Binder design against a RICIN domain-containing protein

The target was a RICIN domain-containing protein from Actinomadura, and the sequence used may represent a single domain of it.

Target sequence: MRATVRTAGRLLTAALILVSTLAMGCPDALARAPQTYRIVNADEGESAKNFPGINPAAPTPIVVDREHAGDHEVWRITGTENAYTIVNVGSDNRAVVRDGRLVGLHEGTTTWSLRRVAQGRYIIGLPGRNLVWTQDEDRAVLEPAGAEHGQLWDIIPVID

The starting design was a 64-residue minibinder: GVPFRVRYEDVSAFFRLLRRLIREKGDFDVLFLRPQRGIAEYEVPESFAPEVRAFLARAARRRR

Predicted starting complex, target first:
Amino acid sequence: MRATVRTAGRLLTAALILVSTLAMGCPDALARAPQTYRIVNADEGESAKNFPGINPAAPTPIVVDREHAGDHEVWRITGTENAYTIVNVGSDNRAVVRDGRLVGLHEGTTTWSLRRVAQGRYIIGLPGRNLVWTQDEDRAVLEPAGAEHGQLWDIIPVID
Amino acid sequence: GVPFRVRYEDVSAFFRLLRRLIREKGDFDVLFLRPQRGIAEYEVPESFAPEVRAFLARAARRRR
Repeated sequence: MRATVRTAGRLLTAALILVSTLAMGCPDALARAPQTYRIVNADEGESAKNFPGINPAAPTPIVVDREHAGDHEVWRITGTENAYTIVNVGSDNRAVVRDGRLVGLHEGTTTWSLRRVAQGRYIIGLPGRNLVWTQDEDRAVLEPAGAEHGQLWDIIPVID
Repeated sequence: GVPFRVRYEDVSAFFRLLRRLIREKGDFDVLFLRPQRGIAEYEVPESFAPEVRAFLARAARRRR
């Protein structure tokens, strides 16, 4: 049984191959050129979405459910390293932290870290903080990392 | 204001209508209440209500 754990070296080798692919400037779907994605919680397969308010200073929730929402479940992710900006195509809101909450807001400046845990699968967190995107029922919220469920997100390119 | 229930897929077209009504009527007091299970709920000025009802009726007909 402990011998199966030792094949973790092959997982590290696979990660090294993916890092080499990333060095070619097109890692996983998070290319430096603007690109759009669905952000799907790995547990139930439900997509993150956001809707606009007319007041740009008023935050709106980031909803996670099984419903189709067109451009409102499509996100533009840009940046590098631990400084990604996540913007909803439908609402034009950024995913930000406001008053300790994960929300959509037009004027926010929050940047995110994307920690790859498998091909196309990420933990989305605040740089330097132990707080990550977590699905809580039909909302995305921030919780300390390490929860058993709801903290892994598939970031899937949207192909025109 | 007057509350309306807008299906997720209609929100983009709904906002195009709202922007036009804001330009025409000068009132921008629109409130986003909550999204839940395929519905985004908005509260609009009373002067917008007849056109919002017509919009929603058209959207419902297109689904049939």

The site on the target consisted mostly of loops and strands. Phe51, Pro52, Ile54, Pro61 and Val63 offered nonpolar surface, while Lys49, Thr60, Asp65, Glu67, His72, Asp138 and Arg139 supplied polar and charged groups. Every structure below was predicted, and every binding outcome was inferred from those structures rather than measured.

Each trial began from the best design so far. Edited positions always belong to the binder.

1. Phe32Met replaced a ring on the binder's second strand that rested against target Phe51, Thr60 and Pro61. Predicted binding strength was higher than for the starting design, and the edit was kept. Methionine still reached Phe51 and Thr60 but no longer Pro61. A flexible nonpolar chain may have fitted this surface more comfortably than a rigid ring.

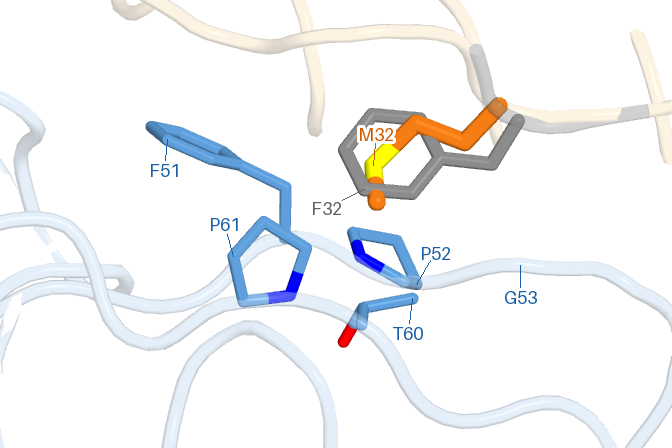
Phe32Met beside target Phe51, Thr60 and Pro61, with the old side chain in gray, the new one in orange and target residues in blue. These views use one predicted model apiece and draw its polar contacts as dashes; the discussion ignores those that don't recur across predictions.

2. Met32Tyr put a phenol ring in place of the methionine lying on target Phe51 and Thr60. With tyrosine installed, the design was predicted to be an inferior binder, so methionine stayed. Tyrosine touched both residues and regained target Pro61, much like the original phenylalanine. Both rings thus trailed methionine, which suggested that fit mattered more here than touching additional residues.

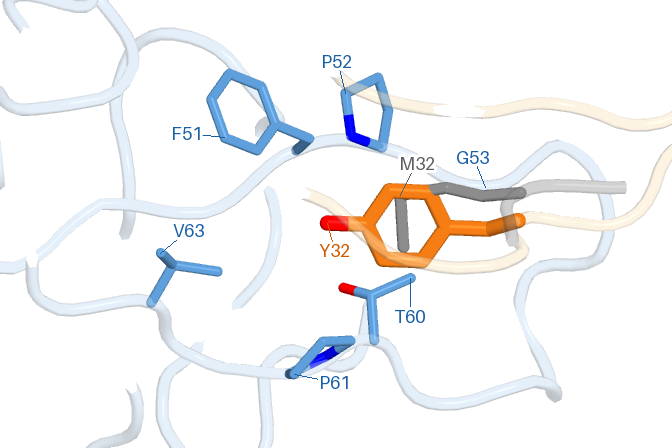
Met32Tyr with target Phe51, Thr60, Pro61 and Val63.

3. Val11Ile and Arg34Asn were made together. Val11, on the first helix, sat against target Phe51, Pro52 and His72. Arg34, on the second strand, formed a salt bridge with target Asp138 but lay near the positive charge of target Arg139. The pair was likely a wash and was not kept. Isoleucine made the same contacts as valine, and asparagine hydrogen-bonded to Arg139. That bond and the removal of charge repulsion may have offset the lost salt bridge, although the two edits' effects could not be separated.

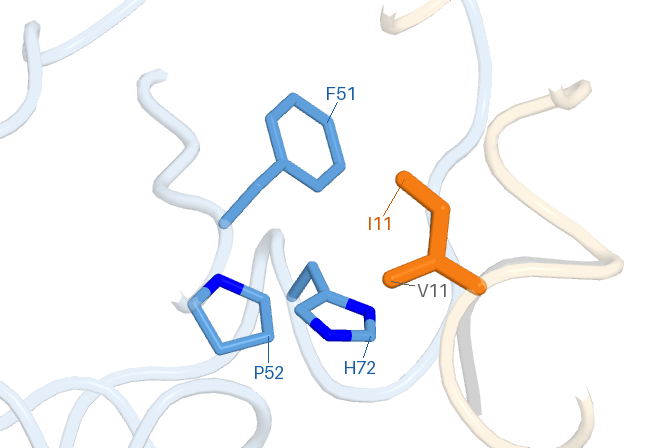
Val11Ile with target Phe51, Pro52 and His72.

4. Arg34Ala removed the charged side chain that paired with target Asp138 beside target Arg139. After this edit, computed affinity was about on a par with the best design so far, and arginine remained. Alanine only grazed Arg139. The arginine's attraction to one neighbor and repulsion from the other may have roughly cancelled.

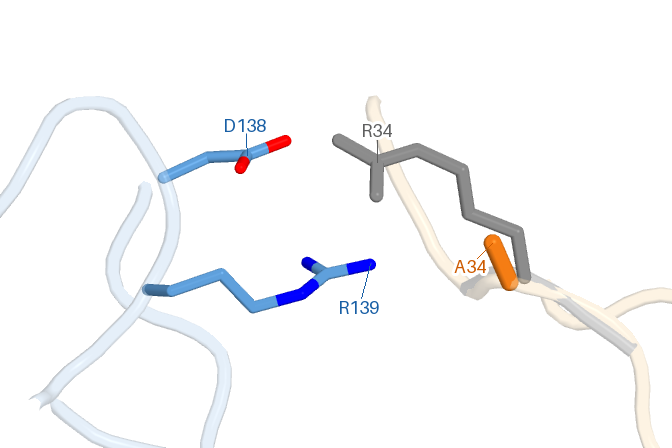
Arg34Ala with target Asp138 and Arg139.

5. Phe15Met and Ile22Glu changed two residues of the first helix. Phe15 covered target Pro52, Gly53 and Ile54, and Ile22 also leaned on Ile54. Together the edits rendered the binder less potent in the prediction, and they were dropped. Methionine reached only Pro52, while glutamate made no lasting contact with the target. Reduced nonpolar cover over Ile54 was a plausible cause, but neither edit could be blamed individually.

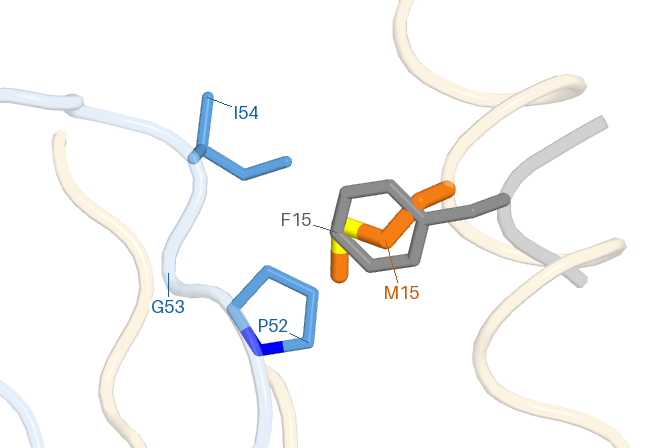
Phe15Met with target Pro52, Gly53 and Ile54.

6. Phe15Asn exchanged the ring over target Pro52, Gly53 and Ile54 for a small amide. Modelled binding strength was far lower than for the best design so far, and the edit was discarded. Asparagine hydrogen-bonded to the backbone of Pro52 and Gly53. Binder Ser12 gained hydrogen bonds to target His72 and the Gly90 backbone, but binder Val11 left His72, Ile22 left Ile54, and Met32 traded target Phe51 for Ile54. The new polar bonds apparently could not make up for the disturbed nonpolar packing.

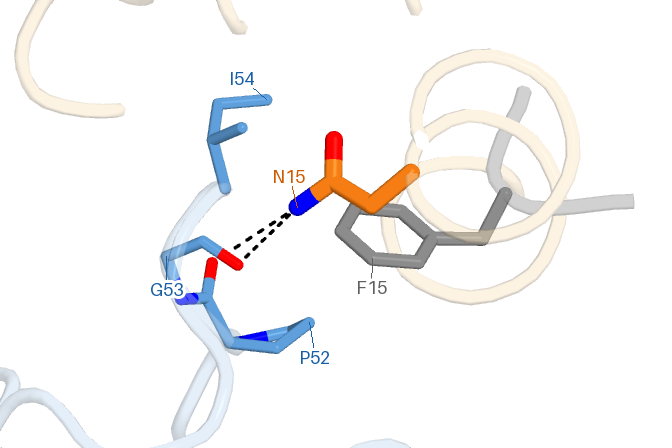
Phe15Asn with target Pro52, Gly53 and Ile54.

7. Pro35Leu altered a second-strand residue that nestled against target Phe51, Pro61 and Val63 and made a backbone hydrogen bond to target Arg139. This was likely a major setback, and proline was retained. Leucine touched the same nonpolar residues, but the hydrogen bond disappeared. Its longer side chain may have been too bulky to let the strand settle properly.

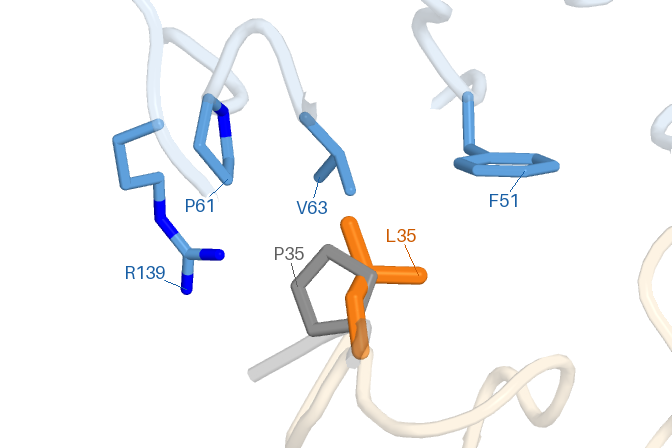
Pro35Leu with target Phe51, Pro61, Val63 and Arg139.

8. Arg34Gln substituted a neutral amide for the arginine that bridged to target Asp138 near target Arg139. Afterward, expected affinity was about equal to that of the best design so far, which stayed unchanged. Glutamine hydrogen-bonded to Arg139, as asparagine had. With alanine also tolerated, this position seemed to contribute little on balance.

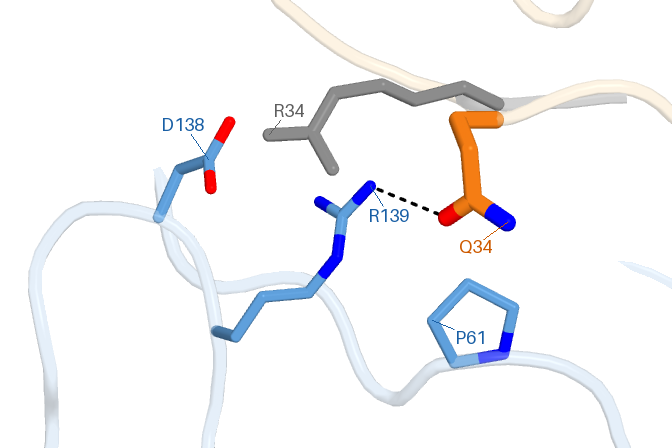
Arg34Gln with target Pro61, Asp138 and Arg139.

9. Phe15Met was combined with Pro35Val. Phe15 lay across target Pro52, Gly53 and Ile54, while Pro35 met target Phe51, Pro61 and Val63 and bonded through its backbone to Arg139. The pair made the binder more potent in the model, and both edits were carried forward. Met15 touched only Pro52. Val35 gave up Pro61 but preserved the other contacts, including the hydrogen bond. Valine is compact and favors strands, which may have helped, though neither edit was tested alone. The result also cast suspicion on Ile22Glu in trial 5, without proving it responsible.

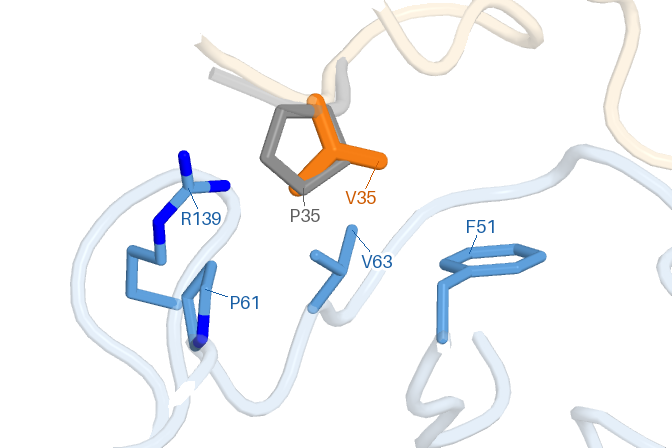
Pro35Val with target Phe51, Pro61, Val63 and Arg139.

10. Ser12Leu enlarged a first-helix residue that only brushed target His72. With leucine installed, the design was expected to be a much poorer binder, and serine stayed. The variant could not be placed on the target with confidence, so its contacts were unknown. One possibility was that serine occupied a gap too tight or too polar for leucine.

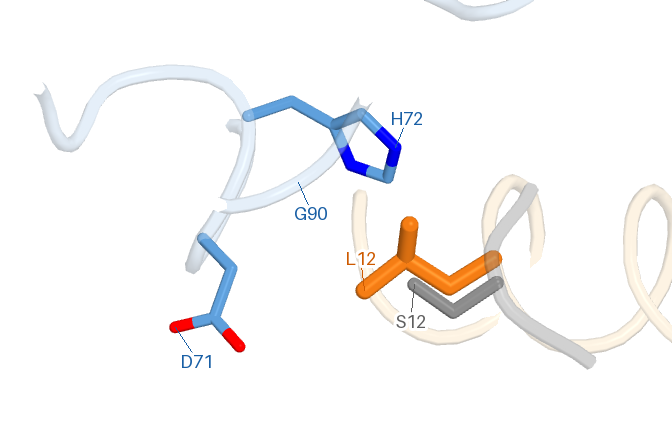
Ser12Leu, overlaid on the earlier design's pose, with target Asp71, His72 and Gly90.

11. Val11Phe introduced a ring where valine fitted against target Phe51, Pro52 and His72. The edit was likely a severe setback and was not adopted. Phenylalanine touched the same residues, so the contacts alone did not explain the result. Since isoleucine had been tolerated within the pair in trial 3, the space may have allowed one extra carbon but not a whole ring.

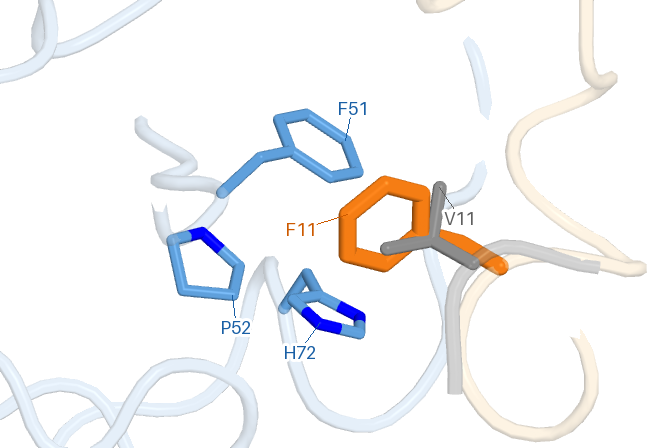
Val11Phe with target Phe51, Pro52 and His72.

12. Met32Arg placed a charge where methionine lay on target Phe51 and Thr60. After the edit, the binder showed a large loss in predicted affinity, and methionine was kept. Arginine found no stable partner on the target. Binder Leu18 and Leu31 replaced Ile22 and Val30 against target Ile54, and binder Leu33 met Phe51. The interface appeared to have shifted, perhaps to avoid burying a charge against nonpolar surface.

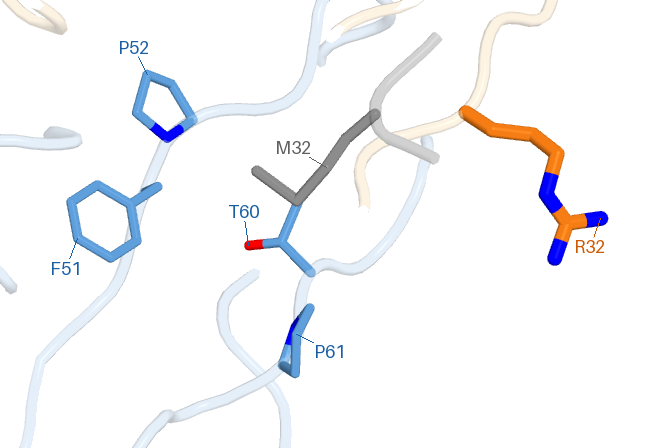
Met32Arg with target Phe51, Pro52, Thr60 and Pro61.

13. Met15Ile swapped the helix methionine touching target Pro52 for a branched side chain. It rendered the binder far less potent by prediction and was set aside. Isoleucine reached both Pro52 and target Ile54, but binder Val11 lost its own contact with Pro52. Unlike phenylalanine and methionine, isoleucine branches right next to the backbone, which may have changed how the helix sat on the target loop.

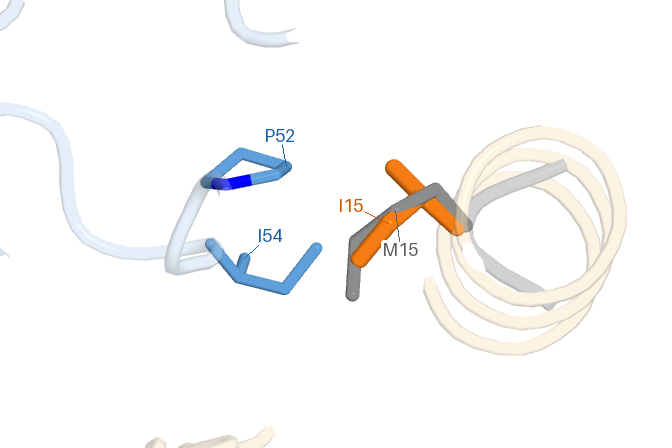
Met15Ile with target Pro52 and Ile54.

14. Met32Tyr was paired with Ile39Tyr. Met32 rested on target Phe51 and Thr60, whereas Ile39, on the third strand, had no consistent target contact. Computed binding strength fell far below that of the best design so far, and neither edit was kept. Tyr32 again added target Pro61, and Tyr39 found no lasting partner. Binder Met15 gained target Ile54, but Val35 lost its backbone bond to target Arg139. The result agreed with a poor fit for rings at position 32, although the steeper drop than in trial 2 could have reflected Tyr39 or the edits adopted since.

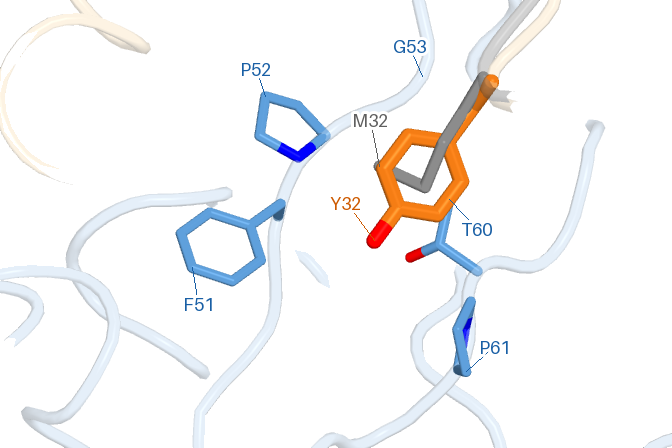
Met32Tyr with target Phe51, Thr60 and Pro61.

15. Tyr8Ser shortened a first-helix residue that lay among target Lys49, Phe51, Glu67 and Ala69 and hydrogen-bonded to target Asp65. With serine installed, the design was predicted to bind far more weakly, so tyrosine remained. No reliable bound arrangement emerged. Serine also carries a hydroxyl, but it was probably too short to reach Asp65 or fill the space left by the ring.

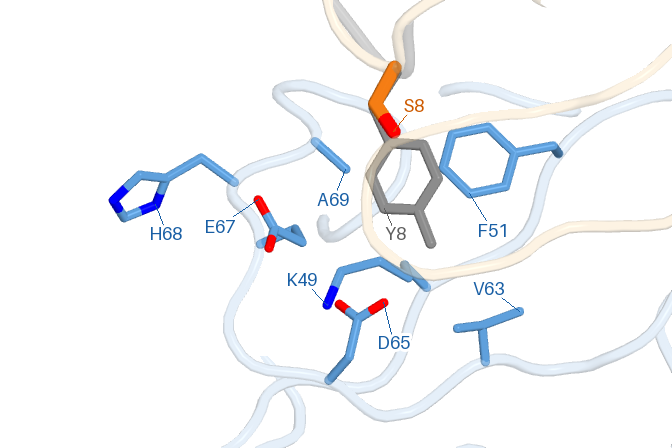
Tyr8Ser, overlaid on the earlier design's pose, with target Lys49, Phe51, Asp65, Glu67 and Ala69.

16. Val35Leu lengthened the strand residue that contacted target Phe51 and Val63 and bonded through its backbone to target Arg139. It was likely a large step backward, and valine stayed. Leucine kept those interactions and added target Pro61. Elsewhere, binder Met32 came off target Phe51 and Thr60, and Val11 came off target His72. Binder Ser12 bonded to His72 and the target's Gly90 backbone, and Met15 reached target Ile54. Leucine had now fared badly both with and without the Arg139 bond, which pointed to its size or shape as the shared problem.

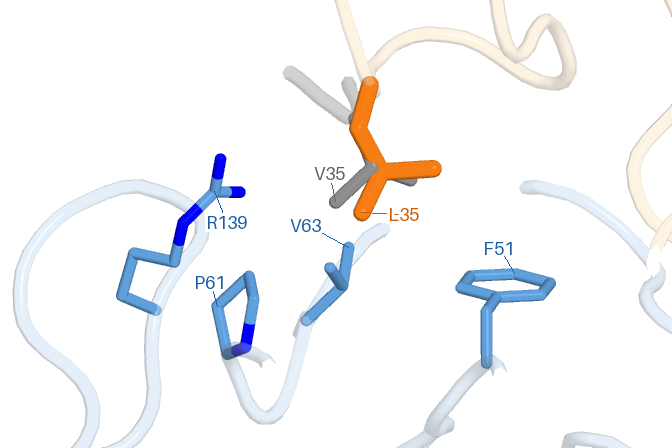
Val35Leu with target Phe51, Pro61, Val63 and Arg139.

17. Tyr42Arg replaced a third-strand tyrosine that hydrogen-bonded to the backbone of target Pro52. After this edit, modelled affinity dropped sharply relative to the best design so far, and the edit was rejected. The binder's position was too uncertain to assign contacts. Arginine can donate hydrogen bonds, but a flexible, charged chain may have been a poor substitute for a hydroxyl held in place by a ring.

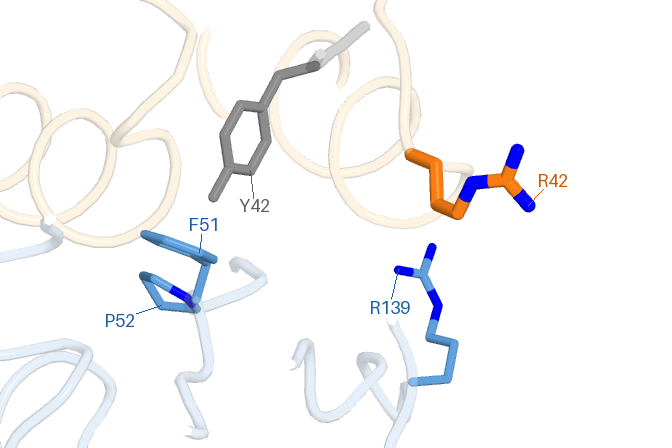
Tyr42Arg, overlaid on the earlier design's pose, with target Phe51, Pro52 and Arg139.

18. Tyr8His put a smaller ring where tyrosine bonded to target Asp65 and touched target Lys49, Phe51, Glu67 and Ala69. The edit was predicted to leave the binder much less potent and was not kept. As with serine, the model gave no trustworthy placement. An aromatic ring alone seemed insufficient, and tyrosine's length, broad face and terminal hydroxyl may have been needed together.

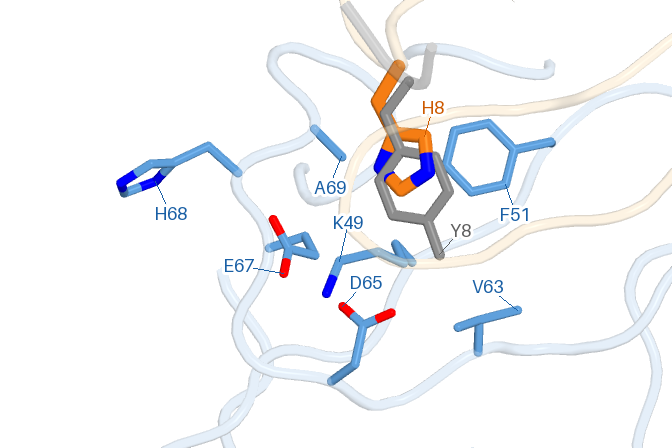
Tyr8His with target Lys49, Phe51, Asp65, Glu67 and Ala69.

19. Arg19Trp and Gly38Asn were made together. Arg19, on the first helix, had no persistent target contact, and Gly38, in a loop, lightly skimmed target Asp65 and Glu67. The pair was likely a major setback and was discarded. No dependable model of the complex was obtained, so contacts could not explain the loss. Asparagine may have crowded the target or strained a loop suited to glycine, but an effect of the tryptophan could not be excluded.

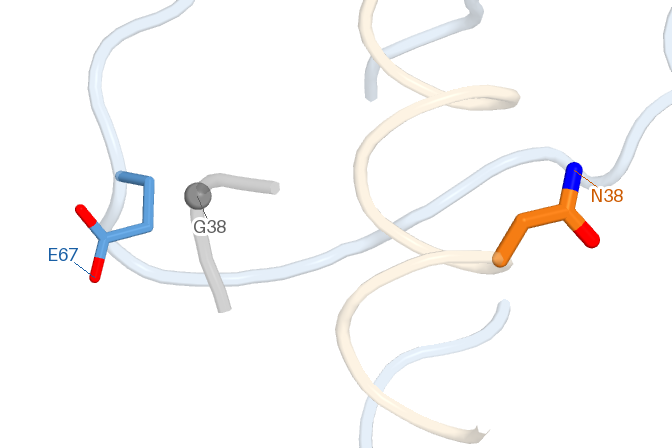
Gly38Asn, overlaid on the earlier design's pose, with target Glu67.

The best design overall came from trial 9 and carried Phe15Met, Phe32Met and Pro35Val. It was predicted to bind far better than the starting design, and its interface was modelled with confidence.

Final sequence: GVPFRVRYEDVSAFMRLLRRLIREKGDFDVLMLRVQRGIAEYEVPESFAPEVRAFLARAARRRR

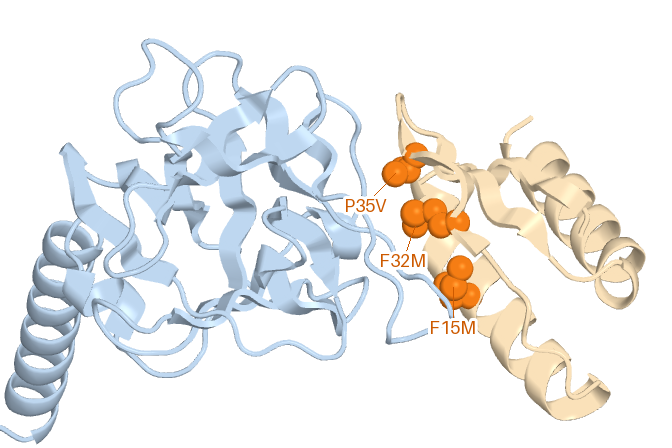
The final complex, with the target in pale blue, the binder in pale orange and the side chains changed by Phe15Met, Phe32Met and Pro35Val as orange spheres.

For this target, the predictions favored a close nonpolar fit around its Phe51, supplied by binder positions 8, 11, 32 and 35. They preferred tyrosine at 8, where it also bonded to target Asp65, a small aliphatic residue at 11, and flexible methionine at 32. At 35 they favored a compact residue such as valine, with its backbone bonded to target Arg139. Along the target's Pro52 to Ile54 loop, the favored design used methionine at 15, adopted together with Val35, and a hydrogen bond from Tyr42 to the Pro52 backbone. Binder Ile22 and Val30 covered Ile54, though neither was tested alone. Position 34 accepted charged, polar and small side chains about equally.

The predictions argued against rings at 11 or 32, arginine at 32 or 42, leucine at 12 or 35, asparagine or isoleucine at 15, and smaller replacements for Tyr8. Variants that added contacts often fared worse, so the favored side chain was generally one that fitted its own space and left its neighbors' packing intact.